# Tuning a nanobody against WhiB

The target was the transcriptional regulator WhiB from Actinomycetota.

Target sequence: MAALPDDSWEHKAACRGPQSQVFFPPPRFERKDEKLSREGRAKAICGQCSVIKDCLSYALDIREPHGIWGGANEAERRQVLLTRDIQAAS

Starting nanobody, numbered sequentially along the chain: QVQLVESGGGLVQVGGSLRLSCVVSGSISSNFGIGWYRQAPGKRREMVADILVFDYTLYAGSVKGRFTISRDNAKKTSYLQMNNVKPEDTGVYYCRLLDDDDYWGQGTQVTVSS

Co-folded model of the target and the binder:
Amino acid sequence: MAALPDDSWEHKAACRGPQSQVFFPPPRFERKDEKLSREGRAKAICGQCSVIKDCLSYALDIREPHGIWGGANEAERRQVLLTRDIQAAS
Amino acid sequence: QVQLVESGGGLVQVGGSLRLSCVVSGSISSNFGIGWYRQAPGKRREMVADILVFDYTLYAGSVKGRFTISRDNAKKTSYLQMNNVKPEDTGVYYCRLLDDDDYWGQGTQVTVSS
């Protein structure tokens, strides 16, 4: 979604379809039930994606702060990165 | 709203095995990542293992190779298989959702004895 240097998986990604907006928070206040519903729809699309692991790995490698990538939201990716950083330092 | 309940704790001998469970219930429309943490007496709560919805897993160095995290999305349950347990593994084990809300279970006690 953001970077250009490795695009072989990007053209196969299910999230490039007409529902691409569900992967990002809207520019307005979002109630918790709206967020859960939107993220549920995005994660369901990711679950059917043939390149889901590539998408997640890319987002983690570039430390993408926004949206749902590879079935993981912003908070999930932040927790994963924190753990990886601790392991790298030890 | 959302509740997490840990179970499976108890007394286990050094070198033994124990399996913990974390059941997520309540008004939740999708599966989320699950983290397991533990807290020994007098120490801060520490990460043990994380699992994302599509089986991406991470482990603390102190448990890697001995503990295995897994999940059953249909049951909204995460499992922590603890093998070759050591006295250092004694503590209260908690699960939590890896999302914007800070949902934690009440914890389950694991005690490793010789």
């Amino acid at each position: 979604m953001a970077a250009l240097p490795d695009d072989s998986w990007e053209h196969k990604a299910a999230c490039r379809g007409p529902q691409s907006q569900v992967f990002f928070p809207p520019p307005r206040f979002e109630r918790k039930d709206e967020k859960l519903s939107r993220e549920g729809r995005a994660k369901a699309i990711c679950g059917q994606c043939s390149v889901i692991k590539d998408c997640l790995s890319y987002a983690l490698d570039i430390r993408e702060p926004h949206g749902i990538w590879g079935g993981a939201n912003e908070a999930e990716r932040r927790q994963v990165l924190l753990t990886r950083d601790i392991q790298a330092a030890s | 709203q959302v509740q997490l309940v840990e179970s499976g704790g108890g007394l286990v001998q050094v070198g033994g095995s124990l399996r913990l469970s974390c059941v997520v219930s309540g008004s939740i429309s999708s599966n989320f990542g699950i983290g397991w943490y533990r807290q020994a007496p007098g120490k801060r709560r520490e990460m043990v293992a994380d699992i994302l919805v599509f089986d991406y897993t991470l482990y603390a160095g102190s448990v890697k190779g001995r503990f295995t995290i897994s999940r059953d999305n249909a049951k909204k349950t995460s499992y922590l298989q603890m093998n070759n347990v050591k006295p250092e593994d004694t503590g209260v084990y908690y699960c939590r959702l890896l999302d914007d809300d800070d949902y934690w279970g009440q914890g389950t006690q694991v005690t490793v004895s010789s």

All structures, gains and losses described here were computational estimates, not measurements.

## Step 1: Positions 33, 98 and 100

Swapping G to R at position 33, L to R at 98 and D to Y at 100 underperformed the starting design in silico. Originally, the backbone of G33 in CDR1 hydrogen-bonded to target E76. In CDR3, L98 rested against target E76 and Q79, while D100 formed salt bridges with target K35 and R78. The variant could not be placed reliably, perhaps because it removed an acid and added positive charge near those basic residues.

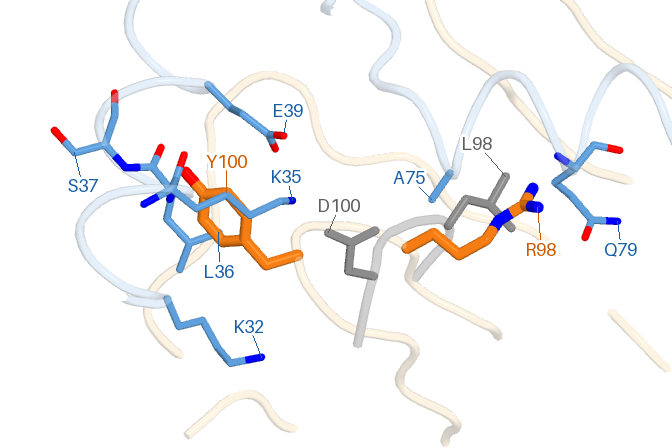
D to Y at 100 and L to R at 98, overlaid on the earlier pose, with old side chains gray, new ones orange and target residues, including K35, A75 and Q79, blue. Each close-up shows one of several predicted models, with close polar atoms joined by dashes; the description keeps to bonds found in a majority of the models.

## Step 2: Positions 30, 33 and 52

S to N at position 30, G to A at 33 and L to A at 52 were computed to be unfavorable together. S30 had no stable partner, but L52 in CDR2 lay against target E76 and V80. No dependable pose emerged; alanine may have left that patch poorly covered.

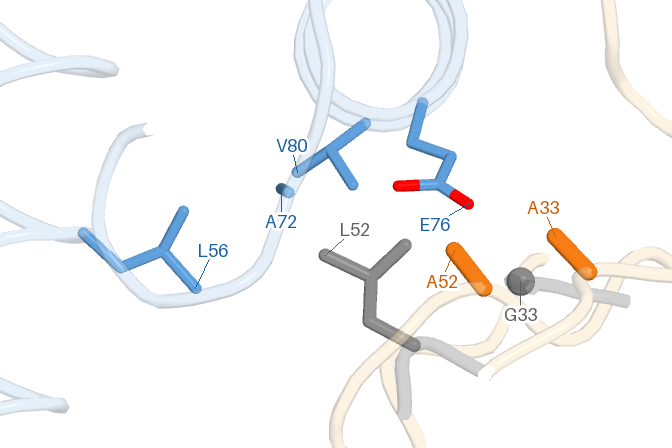
L to A at 52 and G to A at 33, with target E76 and V80.

## Step 3: Positions 31, 98 and 100

The variant with N to I at position 31, L to W at 98 and D to S at 100 underperformed in silico. N31 had hydrogen-bonded to target K43 through its backbone, which isoleucine could in principle also do. Losing the charge at 100 or crowding 98 seemed likelier causes, though the new arrangement was uncertain.

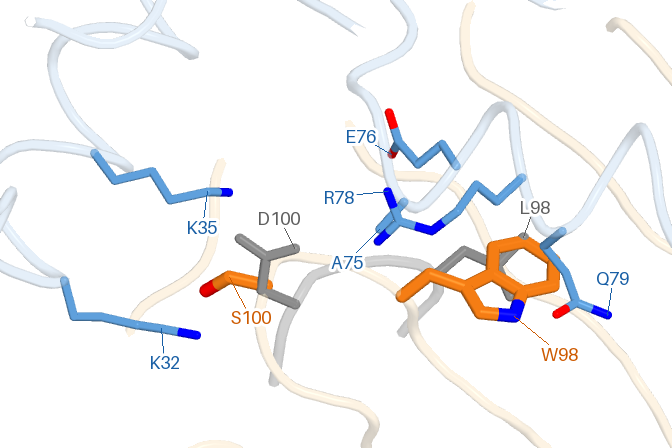
L to W at 98 and D to S at 100, with target K35, E76, R78 and Q79.

## Step 4: Positions 32, 52 and 98

Combining F to K at position 32, L to Y at 52 and L to K at 98 was computed to be unfavorable. F32 had leaned on target L36, so both lysines replaced hydrophobic contact residues. Partly burying their charges could have been costly, but no trustworthy pose was available to check.

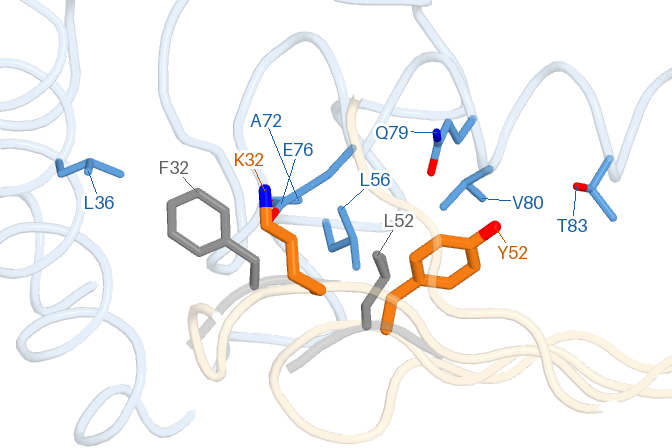
L to Y at 52 and F to K at 32, with target L36, E76 and V80.

## Step 5: Positions 32 and 33

F to Q at position 32 with G to F at 33 underperformed in silico, leaving the binding mode unresolved. Having no side chain, glycine plausibly let the backbone approach target E76 more closely than phenylalanine would allow.

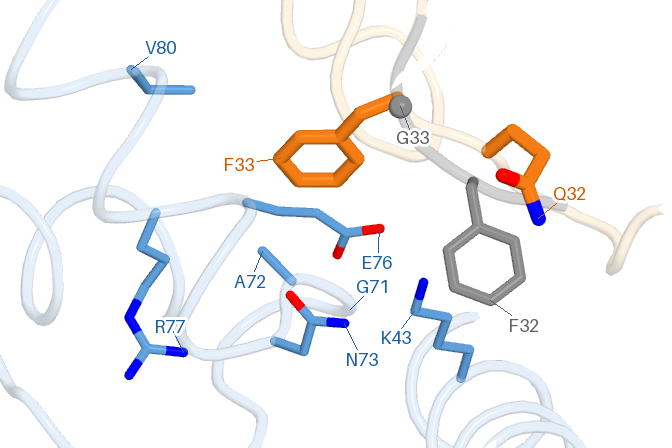
G to F at 33 and F to Q at 32, with target K43, A72 and E76.

## Step 6: Positions 30 and 52

Pairing S to E at position 30 with L to R at 52 was computed to be unfavorable. The complex was poorly defined. Although target E76 offered arginine a possible partner, the nonpolar target V80 probably suited leucine better.

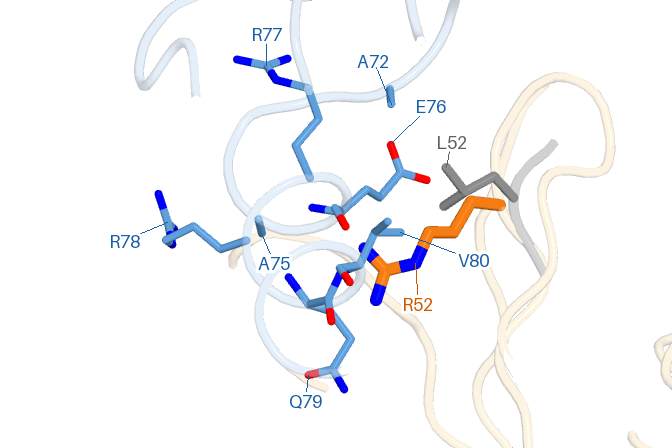
L to R at 52, overlaid on the earlier pose, with target E76, Q79 and V80.

## Step 7: Positions 52 and 56

With L to V at position 52 and Y to G at 56, the nanobody underperformed in silico. Y56 in CDR2 had covered a hydrophobic patch formed by target L56, L60 and V80. Removing the ring while shortening residue 52 likely stripped away too much packing, and no convincing pose remained.

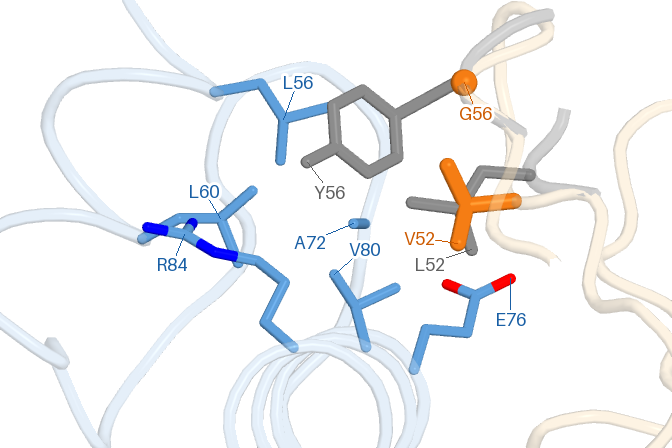
L to V at 52 and Y to G at 56, overlaid on the earlier pose, with target L56, L60 and V80.

## Step 8: Positions 33, 54 and 58

G to V at position 33, F to A at 54 and L to I at 58 were jointly computed to be unfavorable. In CDR2, F54 had nestled against target C46, G47, I52 and G71, and L58 against target V80, T83 and R84. Placement became unreliable, with the missing ring and the added bulk at 33 both reasonable suspects.

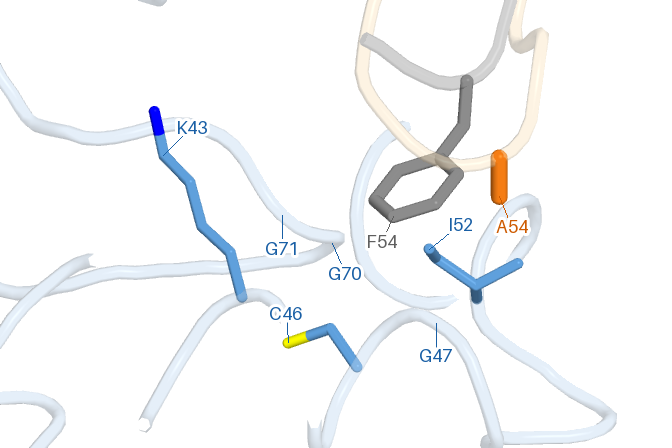
F to A at 54, with target C46, G47, I52 and G71.

## Step 9: Positions 29, 52 and 98

Changing S to R at position 29 and L to F at both 52 and 98 underperformed in silico. S29 had lacked a consistent contact, whereas both leucines touched target E76. Two rigid rings may have fitted poorly along that helix, but their positions could not be established.

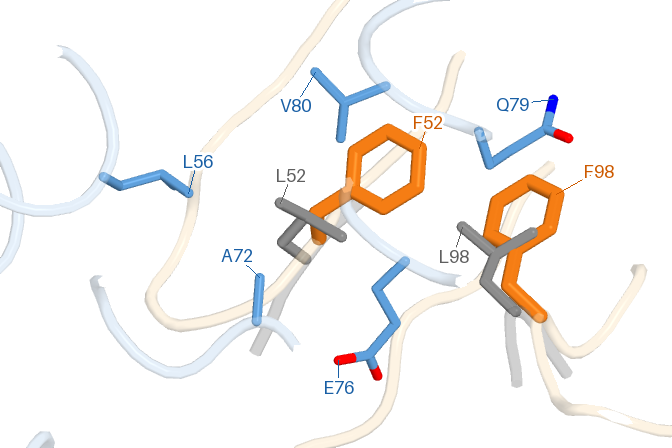
L to F at 52 and 98, with target E76, Q79 and V80.

## Step 10: Positions 55 and 97

D to Y at position 55 with L to I at 97 far outperformed the starting design in silico and became the current lead. Where D55 in CDR2 had made no lasting contact, Y55 lay against target K53 and L56. A tyrosine ring can cover both a leucine and the hydrocarbon stem of a lysine.

Residue 97 in CDR3 had no steady partner before or after, making Y55 the likelier contributor, although neither swap was tested alone. Elsewhere, binder R96 gained a hydrogen bond to target Q79, while F54 lost target C46 and L58 lost target V80.

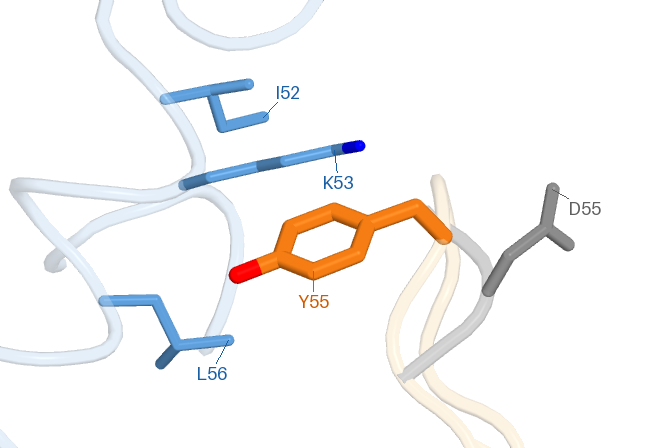
D to Y at 55, with target I52, K53 and L56.

## Step 11: Positions 56 and 58

Against the current lead, Y to Q at position 56 plus L to I at 58 was computed to be strongly unfavorable. Q56 still touched target L56 but no longer reached L60 or V80, and I58 traded target R84 for V80. Binder Y55 also lost both its partners, and binder R96 its hydrogen bond. This suggested that the ring at 56 both covered the hydrophobic patch and helped seat its neighbor.

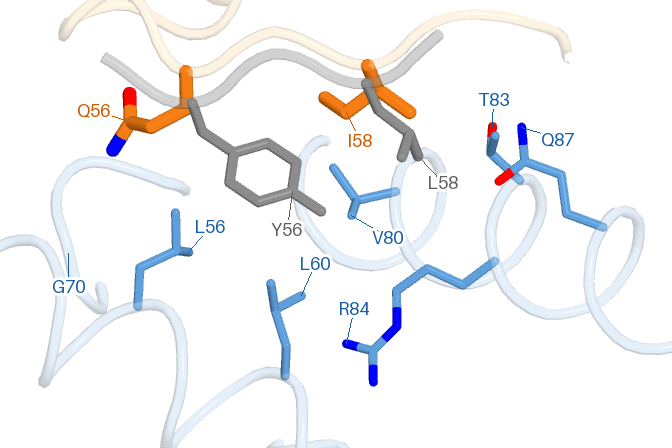
Y to Q at 56 and L to I at 58, with target L56, L60, V80 and T83.

## Step 12: Positions 32 and 100

F to Y at position 32 and D to P at 100 underperformed in silico by a wide margin. In the current lead, F32 only grazed target K43 and E76, while D100 paired with target R78. Proline removes that charge and restricts the backbone, which may explain why no clear pose was found.

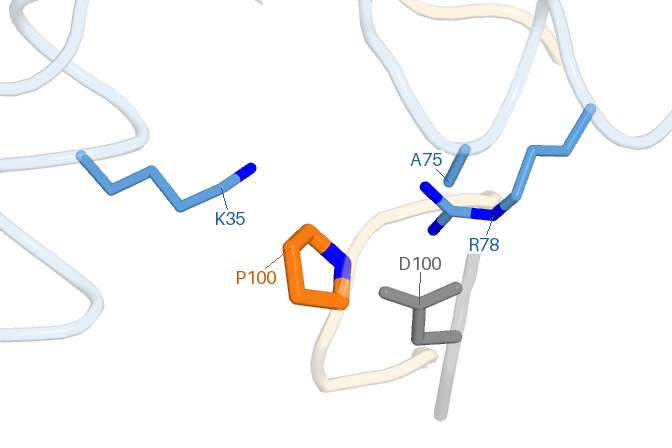
D to P at 100, with target K35, A75 and R78.

## Step 13: Positions 59 and 98

Swapping Y to T at position 59 and L to F at 98 was computed to be highly unfavorable. The backbone of Y59 in CDR2 had hydrogen-bonded to target Q87, and L98 had sat against target E76 and Q79. The new geometry was uncertain, but a poor aromatic fit at 98 would agree with steps 3 and 9.

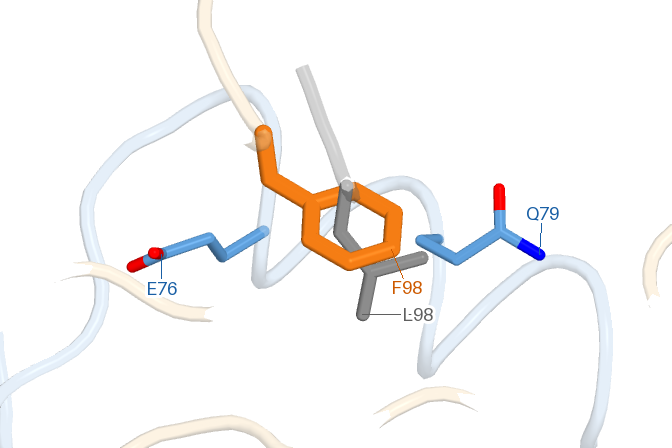
L to F at 98, with target E76 and Q79.

## Step 14: Positions 28, 32 and 56

Together, I to L at position 28, F to D at 32 and Y to T at 56 greatly underperformed in silico and gave no reliable complex. Both CDR1 residues had only brushed the target. The simplest inference was that threonine could not span target L56, L60 and V80.

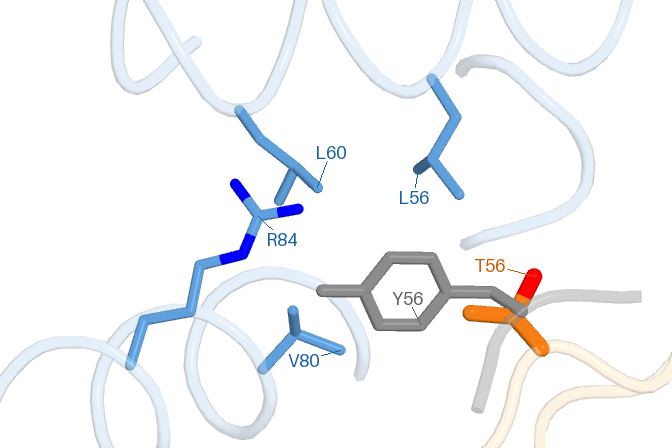
Y to T at 56, with target L56, L60 and V80.

## Step 15: Positions 29 and 58

S to P at position 29 with L to I at 58 was computed to be favorable, and both swaps entered the current lead. Unlike serine, P29 settled against target L36 and G40. Nearby, binder N31 gained a hydrogen bond to the target G40 backbone, and F32 gained packing against target E39 and K43. Proline may have stiffened CDR1 in a useful shape.

I58 kept target T83 but lost R84, and binder R96 and L98 let go of target Q79. Since I58 had also appeared in two losing variants, its own contribution remained unclear.

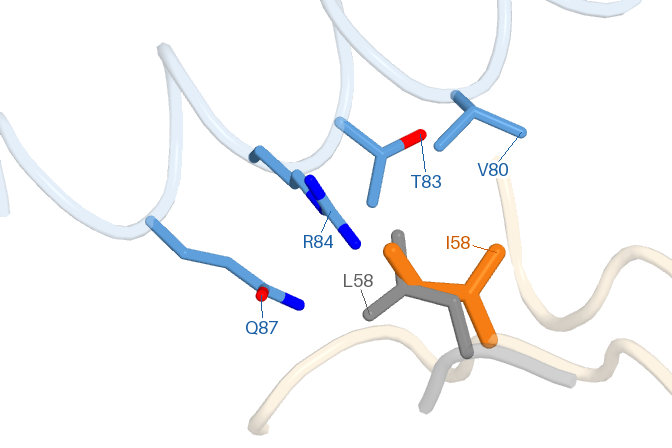
L to I at 58, with target V80, T83 and R84.

## Step 16: Positions 32, 52 and 98

F to S at position 32, L to Y at 52 and L to I at 98 outperformed the current lead in silico, and all were kept. Y52 reached target E76, Q79 and V80, where leucine had by then touched only V80. I98 held target E76 and recovered Q79, and I58 picked up target V80.

In exchange, S32 gave up packing against target L36, E39 and K43, merely skimming K43 and E76. Binder N31 lost its hydrogen bonds to target G40 and K43, as did framework Y37 to target Q79. Better coverage of the helix carrying target E76 apparently outweighed these losses. The same tyrosine had accompanied two lysines in the unfavorable step 4, so the companion swaps seemed to matter.

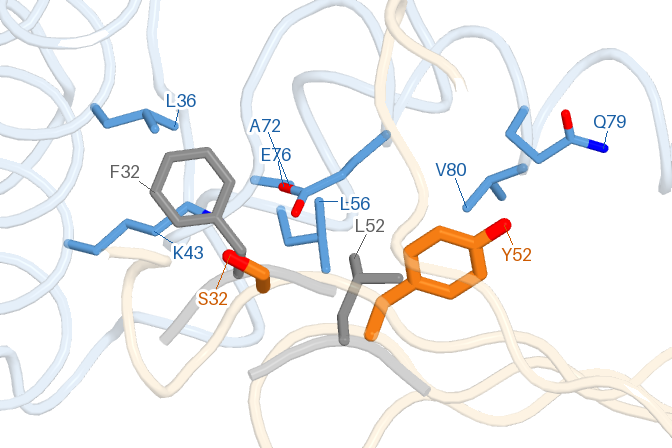
F to S at 32 and L to Y at 52, with target K43, E76, Q79 and V80.

## The final design

The step 16 design was the best overall, far outperforming the start in silico with a confidently predicted interface. It carried P29, S32, Y52, Y55, I58, I97 and I98.

Final sequence: QVQLVESGGGLVQVGGSLRLSCVVSGSIPSNSGIGWYRQAPGKRREMVADIYVFYYTIYAGSVKGRFTISRDNAKKTSYLQMNNVKPEDTGVYYCRIIDDDDYWGQGTQVTVSS

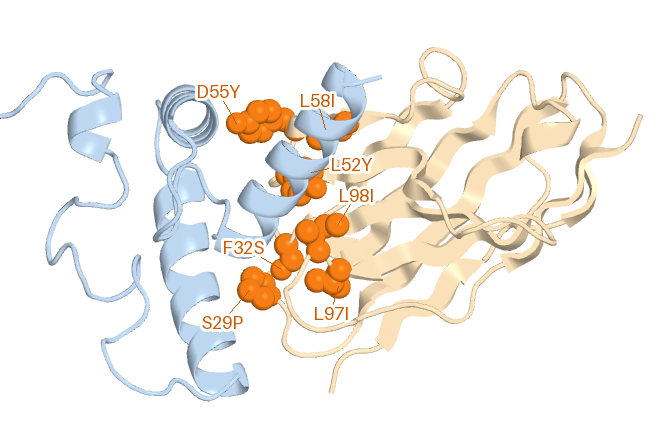
The final complex, with the target pale blue, the binder pale orange and side chains changed from the start as orange spheres.

## What this target wants from a binder

The predictions favored an aromatic CDR2: Y56 over target L56, L60 and V80, Y55 on target K53, F54 on target I52, and Y52 along target E76, Q79 and V80. Aliphatic side chains at binder positions 58 and 98 added packing on that last helix. In CDR1, they favored glycine at 33, with its backbone bond to target E76, and proline at 29 beside target G40, while position 32 did not need a ring. In CDR3, they favored acids, with D100 pairing with target R78, and D99 and D101 with target K32.

The predictions went against designs that added a side chain at 33, removed the ring at 54 or 56, lost the acid at 100, or put an aromatic or basic residue at 98. Every swap came with others, so these preferences were inferred from combinations.